The surface covered by this nanobody was an almost entirely helical face of an Hpt domain-containing protein from Butyrivibrio, where tyrosines and aliphatic side chains lay among polar and charged ones.

Target sequence: MDINKIISQIKEIEGTDIETALSYCADDEEIYVETVQDFIEDDRGSAVNEAFIQEDIDSYHINAHALKNLCYTIGLVPLGDKAKELDDAAKAGDFGYIKAHNDELMKAYTDTVSRLTAILNK

Starting nanobody: QVQLQESGGGLVQAGGSLRLSCAASGYTDDIAPMAWYRQAPGKEREFVAAIFIGGLTHYADSVKGRFTISRDNAKNTVYLQMNSLKPEDTAVYYCAAVDFPTPEGETYWGQGTQVTVSS

Computed backbone of the complex, before any changes:
């Protein structure tokens, strides 16, 4: 595993804030990369989408909120912002907004995970 | 506001064990990473262990194999099981948590609990 190469490639993802995320990892790049691996393995986006399919707004809130926090922990700010938007809708009881925008979140999530997986498999 | 309360510190002989607890209250749904730090007299605060949402754990090299961090999400409480304690582990132990109302996050600290390991 080439930590320097991985960090450099993650920095190329638009809107990523690795510097802030490193501060949560004791400024340790190896811990940061392990946290990114955990993000992929947790697969929280699938839990969000399952809650959507079940029309379970309470579960949607729990999982979208967790996704937001996971994203911000590793510096994936744009994806975190999308998750926050839908979590706010879930807290407000606005399932109509969720129905209109869940596909956008899922696409952003899937694209991000696919890119991170490619980076980590090199 | 997130508030953190540590407990479980005390005096223990070298080779002994202690379990620290940190209970979080306030906006606990926003708390993602929680961690333990320690500060010995005359030294800078240093990282001990962290636990992230999803259960991933990390440890400082000096405590690997001896300390275990864990989390009870139902109680919003994080624990530090400290085994095989050494005099070098003597410090005030602080709980920290990061709250994400914004992408930059906000870090909250407890008041600390004293751990003293006698030889």
């Amino acid at each position: 595993m080439d930590i320097n190469k991985i960090i450099s490639q993650i920095k190329e993802i638009e809107g990523t804030d690795i510097e802030t995320a490193l501060s949560y990892c004791a400024d340790d790049e190896e811990i940061y990369v392990e946290t990114v691996q955990d993000f992929i393995e947790d697969d929280r986006g699938s839990a969000v989408n399952e809650a959507f399919i079940q029309e379970d707004i309470d579960s949607y809130h729990i999982n979208a909120h967790a996704l937001k926090n996971l994203c911000y922990t590793i510096g994936l700010v744009p994806l975190g912002d999308k998750a926050k938007e839908l979590d706010d809708a879930a807290k407000a009881g606005d399932f109509g907004y969720i129905k209109a925008h869940n596909d956008e979140l899922m696409k952003a999530y899937t694209d991000t995970v696919s890119r991170l997986t490619a980076i980590l498999n090199k | 506001q997130v508030q953190l309360q540590e407990s479980g510190g005390g005096l223990v002989q070298a080779g002994g064990s202690l379990r620290l607890s940190c209970a979080a209250s306030g906006y606990t749904d926003d708390i993602a990473p929680m961690a333990w730090y320690r500060q010995a007299p005359g030294k800078e605060r240093e990282f001990v262990a962290a636990i992230f949402i999803g259960g991933l754990t990390h440890y400082a090299d000096s405590v690997k194999g001896r300390f275990t961090i864990s989390r009870d999400n139902a109680k919003n409480t994080v624990y530090l099981q400290m085994n095989s304690l050494k005099p070098e582990d003597t410090a005030v132990y602080y709980c920290a948590a990061v709250d994400f109302p914004t992408p930059e996050g906000e870090t909250y600290w407890g008041q600390g609990t004293q751990v003293t390991v006698s030889s």

All structures and effects on binding were computed, not measured. Residues are numbered sequentially along each chain, not by an antibody scheme. Each mutant was made from, and compared with, the best design so far, called the parent.

## Mutant 1: Pro33→Phe, Thr107→Trp

With Pro33→Phe in CDR1 and Thr107→Trp in CDR3, the nanobody was expected to be a stronger binder. Pro33 had only grazed target Thr73, and Thr107 had made no lasting contact. Both new rings lay against target Tyr24, suggesting a benefit from enclosing that tyrosine in aromatic surface, though their contributions could not be separated. Both mutations were carried forward.

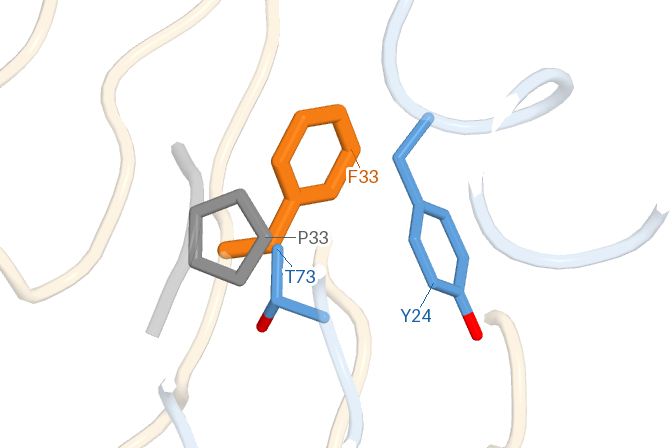
Pro33→Phe beside target Tyr24 and Thr73, with the old side chain gray, the new one orange and target residues blue. Dashes in these pictures mark polar contacts in a single prediction; some don't hold up in repeat predictions, and the text doesn't count them.

## Mutant 2: Trp107→Leu

Trp107→Leu in CDR3 gave a weaker predicted binder. Leucine still met target Tyr24, but probably covered it less well than the broad indole. Other contacts shifted too: binder Asp29 gained a salt bridge to target Lys68, while the framework's Phe47 left target Ala26. Trp107 stayed.

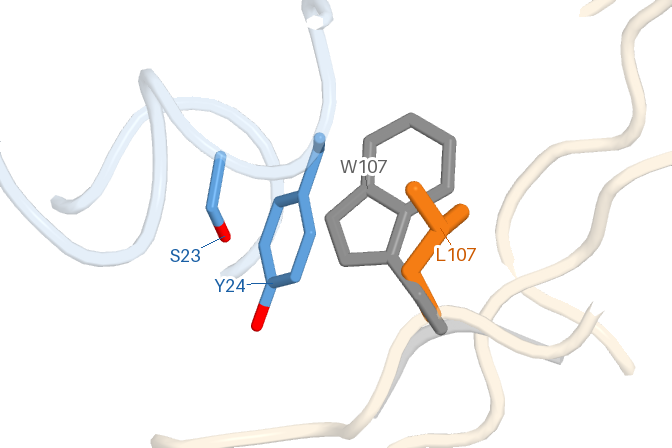
Trp107→Leu near target Ser23 and Tyr24, with the parent laid onto the new pose.

## Mutant 3: Ile53→Leu, Glu104→Val

A much stronger binder was expected from Ile53→Leu in CDR2 together with Glu104→Val in CDR3. Ile53 had rested on target Asn69 and Leu70, whereas leucine kept only Leu70. Val104 lost the glutamate's backbone hydrogen bond to target Tyr24 and merely brushed that residue and Thr20.

These contacts did not explain the gain. Glu104 had been near target Asp17 in the starting design, so relief of charge repulsion was one possibility. The double mutant became the parent.

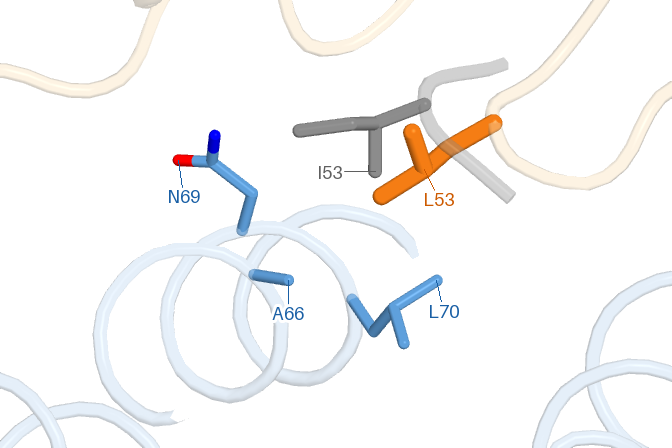
Ile53→Leu with target Ala66, Asn69 and Leu70.

## Mutant 4: Phe100→Ile, Gly105→Lys

The CDR3 pair Phe100→Ile and Gly105→Lys was expected to make a far weaker binder and was dropped. In the parent, Phe100 lay against target Tyr24, Asn69, Tyr72 and Thr73, with a backbone hydrogen bond to Lys68, while the backbone of Gly105 bonded to target Tyr24. The mutant could not be placed reliably, so its contacts were unknown. Losing the ring, crowding the glycine's position, or both could have been responsible.

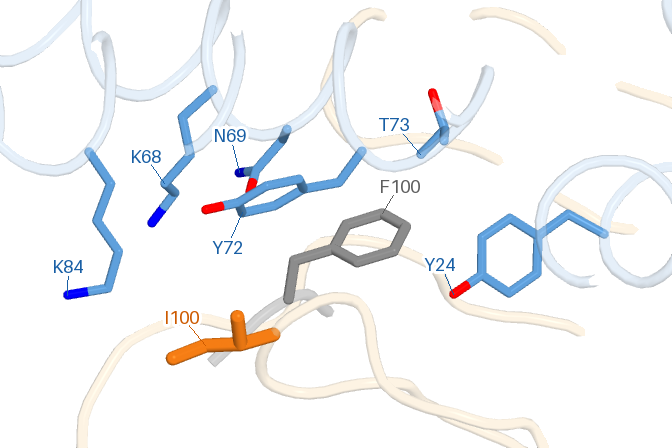
Phe100→Ile among target Tyr24, Lys68, Asn69, Tyr72, Thr73 and Lys84.

## Mutant 5: Asp29→Asn, Phe52→Val

Predicted binding fell sharply with Asp29→Asn in CDR1 and Phe52→Val in CDR2. Position 29 lost only a glancing contact with target His65. Phe52 had covered target Cys25 and Thr35, whereas valine scarcely reached Asp38, and binder Leu56 also left Thr35. The missing ring seemed the likelier cause, although it was not tested alone. Neither mutation was kept.

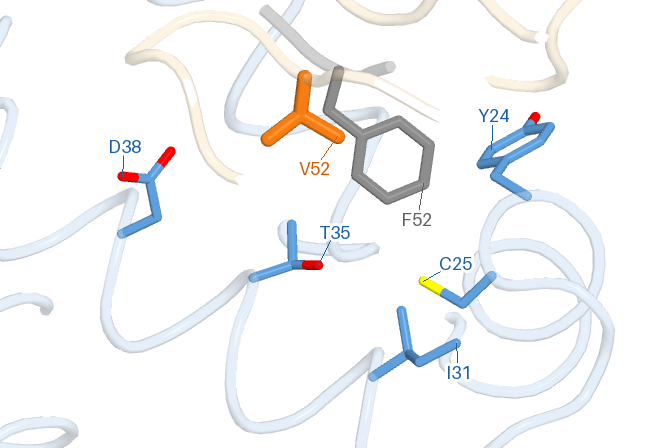
Phe52→Val with target Tyr24, Cys25, Ile31, Thr35 and Asp38.

## Mutant 6: Val104→Tyr

The CDR3 mutant Val104→Tyr was expected to be a weaker binder. Tyrosine settled against target Thr20, which valine had only skimmed. Elsewhere, target Glu34 gained a hydrogen bond from binder His58 and lost contact with binder Leu56. These exchanges offered no clear reason for the decline, and Val104 remained.

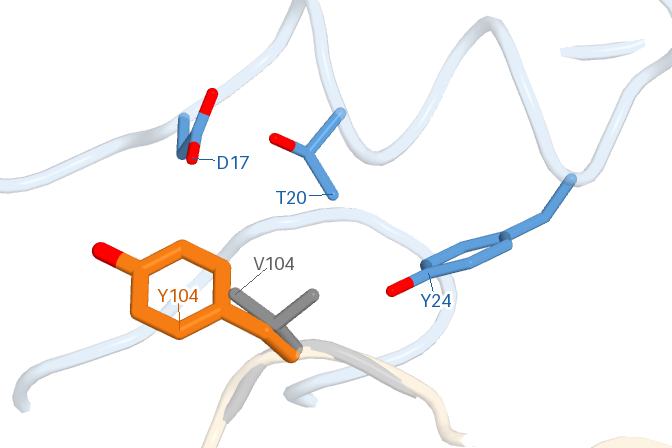
Val104→Tyr near target Asp17, Thr20 and Tyr24.

## Mutant 7: Phe52→Ile, Thr102→Val

Combining Phe52→Ile in CDR2 with Thr102→Val in CDR3 weakened predicted binding, so the parent stood. Isoleucine kept just a light touch on target Thr35 and none on Cys25, while position 102 stayed at the fringe of target Tyr72. As in mutant 5, a branched aliphatic residue appeared to lack the reach of Phe52, but a second mutation again clouded the comparison.

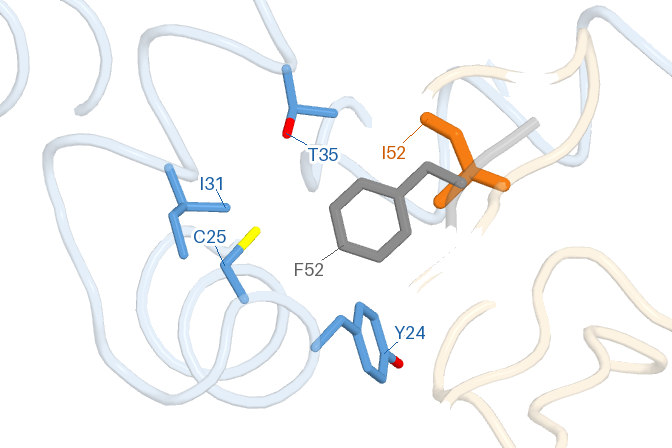
Phe52→Ile with target Tyr24, Cys25, Ile31 and Thr35.

## Mutant 8: Ala32→Gln, Val104→His

A weaker binder was expected from Ala32→Gln in CDR1 plus Val104→His in CDR3. Glutamine leaned on target Asn69 as alanine had. Histidine reached beyond valine's faint contacts to hydrogen-bond with target Asp17, but binder Gly105 lost its bond to target Tyr24, and binder Leu53 left target Leu70. The new bond may have cost more than it supplied. Both mutations were set aside.

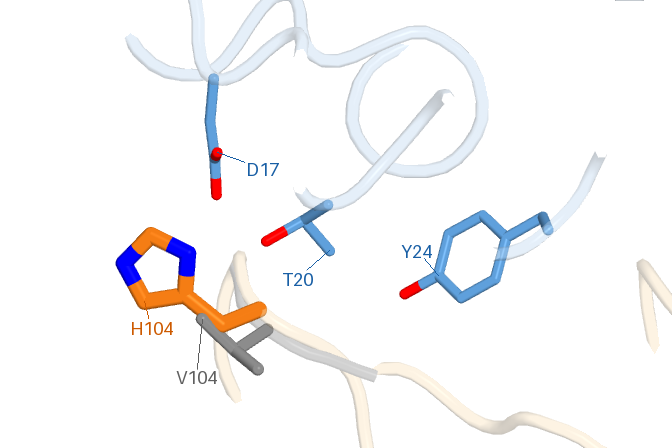
Val104→His near target Asp17, Thr20 and Tyr24.

## Mutant 9: Gly54→Thr

Gly54→Thr in CDR2 was expected to yield a stronger binder. Glycine had made no consistent contact, whereas threonine hydrogen-bonded to target Asp38 and fitted against Asp38, Asp42 and Leu70. Its hydroxyl and methyl groups plausibly suited this boundary between acidic and hydrophobic surface. Binder Phe52 also regained target Thr73, and binder His58 bonded to target Thr35. This mutant became the parent.

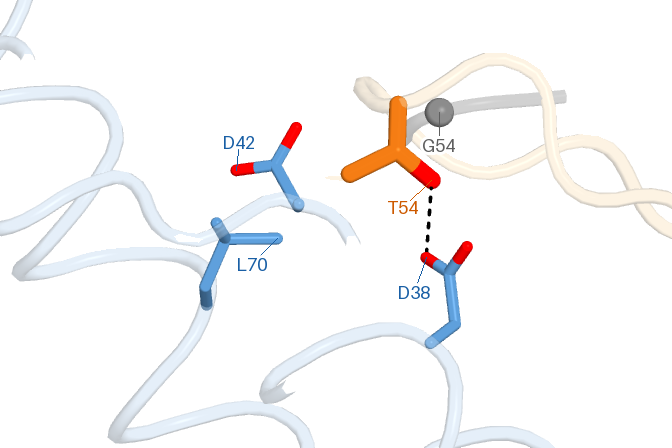
Gly54→Thr beside target Asp38, Asp42 and Leu70.

## Mutant 10: Thr54→Asn, Thr102→Phe

With Thr54→Asn in CDR2 and Thr102→Phe in CDR3, the expected result was a far weaker binder. Asparagine preserved the hydrogen bond to target Asp38 and the contact with Leu70, but no longer nestled against either aspartate. Phe102, like threonine, hardly engaged target Tyr72. Shape at position 54 may have mattered beyond the hydrogen bond, though a penalty from Phe102 was also possible. Neither was retained.

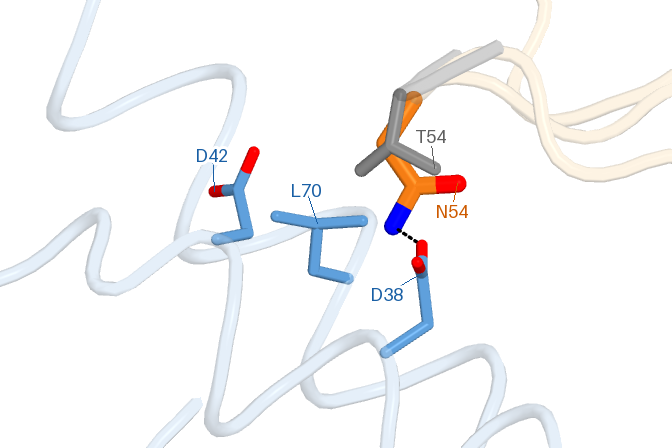
Thr54→Asn beside target Asp38, Asp42 and Leu70.

## Mutant 11: Asp30→Ser, Gly105→His

Asp30→Ser in CDR1 and Gly105→His in CDR3 produced a much weaker predicted binder, leaving the parent in place. Serine kept the backbone hydrogen bond to target Asn69 but lost the aspartate's contacts with target His65. His105 packed and hydrogen-bonded against target Tyr24, replacing the glycine's backbone bond. Binder Thr54 meanwhile slipped off target Asp42 and Leu70, hinting that added bulk had shifted how the nanobody sat.

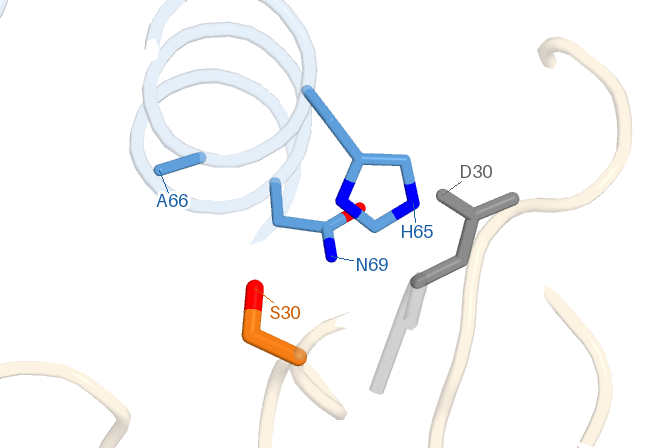
Asp30→Ser near target His65, Ala66 and Asn69, with the parent laid onto the new pose.

## Mutant 12: Asp30→Pro, Leu56→Val

The mutant carrying Asp30→Pro in CDR1 and Leu56→Val in CDR2 was expected to bind more weakly and was not kept. Proline, which lacks a backbone NH, only grazed target His65 and Asn69, where aspartate had made hydrogen bonds. The shorter valine retained target Asp38 but lost Thr35, and binder Thr54 lost its bond to Asp38. Either mutation could have accounted for the decline.

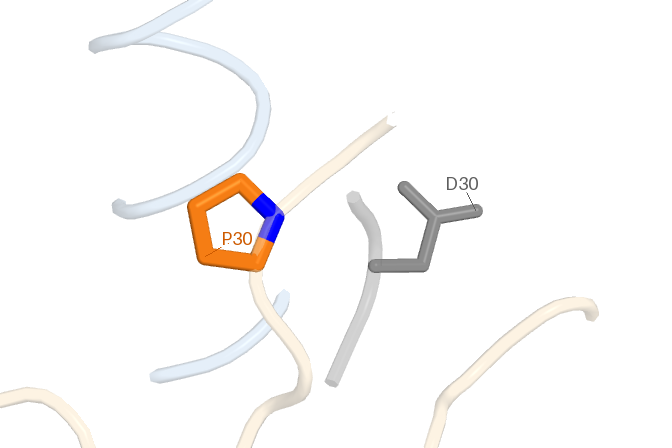
Asp30→Pro with the parent laid onto the new pose and no target residue close enough to draw.

## Mutant 13: Pro101→Glu, Val104→Leu

Two CDR3 mutations, Pro101→Glu and Val104→Leu, were together expected to make a far weaker binder. Glutamate, like proline, made only marginal contact with target Lys84. Leu104 gained a backbone hydrogen bond to target Tyr24 as binder Gly105 lost its own. Removing proline may have loosened the loop, but the contacts did not explain so large a drop. The parent was retained.

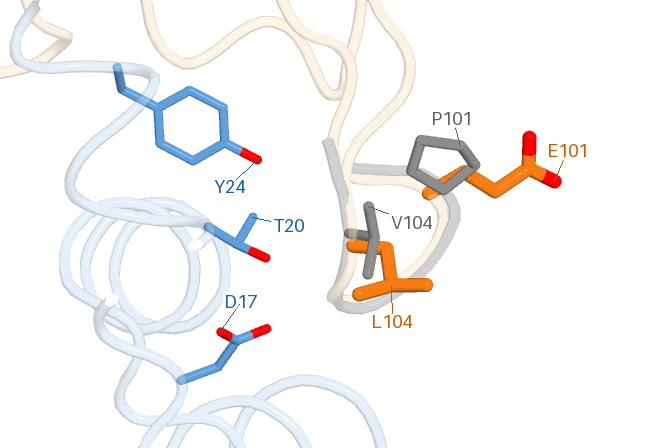
Val104→Leu and Pro101→Glu, shown with target Asp17, Thr20 and Tyr24.

## Mutant 14: Phe33→Pro, Thr54→Gly

Restoring two starting residues, by Phe33→Pro in CDR1 and Thr54→Gly in CDR2, greatly weakened predicted binding. Proline only brushed target Tyr24, where the ring had packed, and glycine gave up the bond to target Asp38 and the close fit against Asp42 and Leu70. This agreed with mutants 1 and 9 without isolating the share of Phe33. Phe33 and Thr54 stayed.

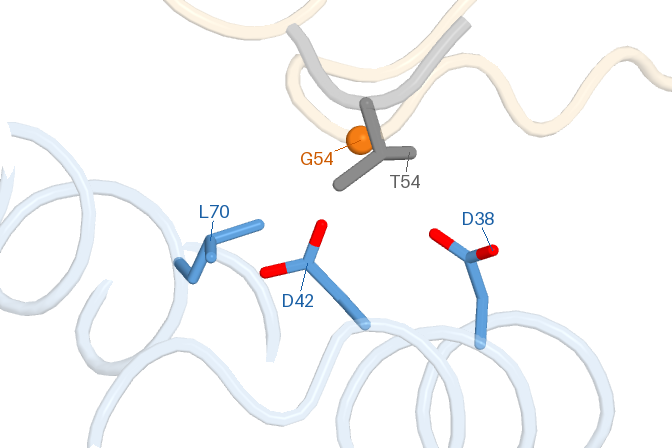
Thr54→Gly beside target Asp38, Asp42 and Leu70.

## Mutant 15: Asp30→Ser

Alone, Asp30→Ser in CDR1 was expected to leave binding about the same, and it was not adopted. Serine no longer packed against target His65 but made backbone hydrogen bonds to it and to Asn69, so the carboxylate appeared dispensable. This implicated Gly105→His, alone or in combination with serine, in the large loss of mutant 11.

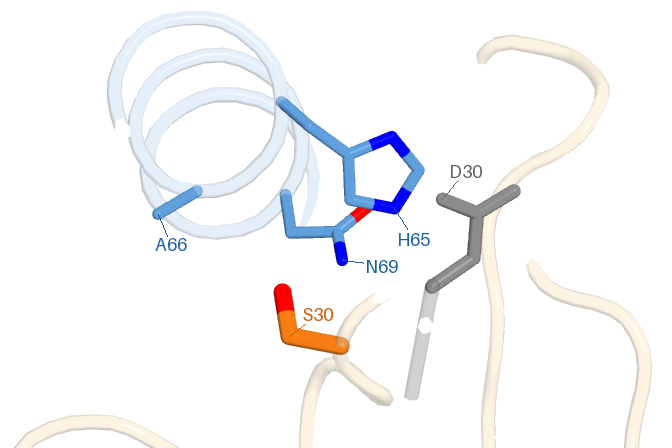
Asp30→Ser with target His65, Ala66 and Asn69, the parent overlaid on the new pose.

## What the predictions favored

Mutant 9 was the best design, carrying Pro33→Phe, Ile53→Leu, Gly54→Thr, Glu104→Val and Thr107→Trp. It was expected to be a far stronger binder than the start, and its interface was modelled with confidence.

Final sequence: QVQLQESGGGLVQAGGSLRLSCAASGYTDDIAFMAWYRQAPGKEREFVAAIFLTGLTHYADSVKGRFTISRDNAKNTVYLQMNSLKPEDTAVYYCAAVDFPTPVGEWYWGQGTQVTVSS

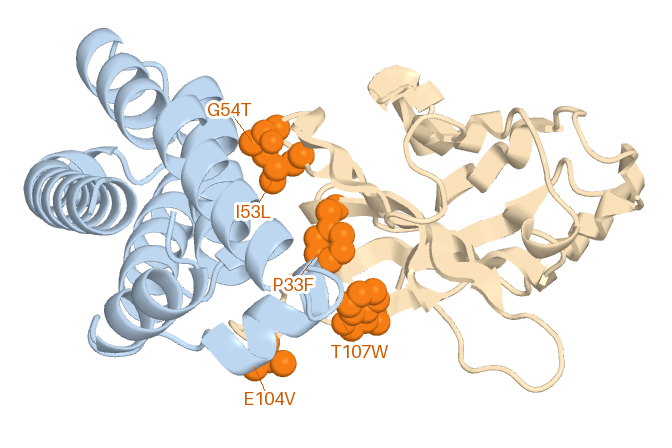
The final complex, with the target pale blue, the binder pale orange and side chains differing from the start as orange spheres.

The predictions favored aromatic side chains around target Tyr24, supplied by binder Phe33, Phe100 and Trp107, although only Trp107 was tested alone. In CDR2 they favored Phe52 across target Thr35 and Thr73, leucines at 53 and 56, and a compact hydrogen-bonding threonine at 54 facing target Asp38. Binder position 30 accepted aspartate or serine, both bonding to target His65 and Asn69.

Near target Asp17 and Tyr24, the preferred binder residues were a small, uncharged valine at 104 and glycine at 105. The changes to avoid, judged partly from paired mutations, were bulkier residues at those two positions, aliphatic replacements for the interface rings, and new contacts gained at the expense of the backbone bond from Gly105 to target Tyr24.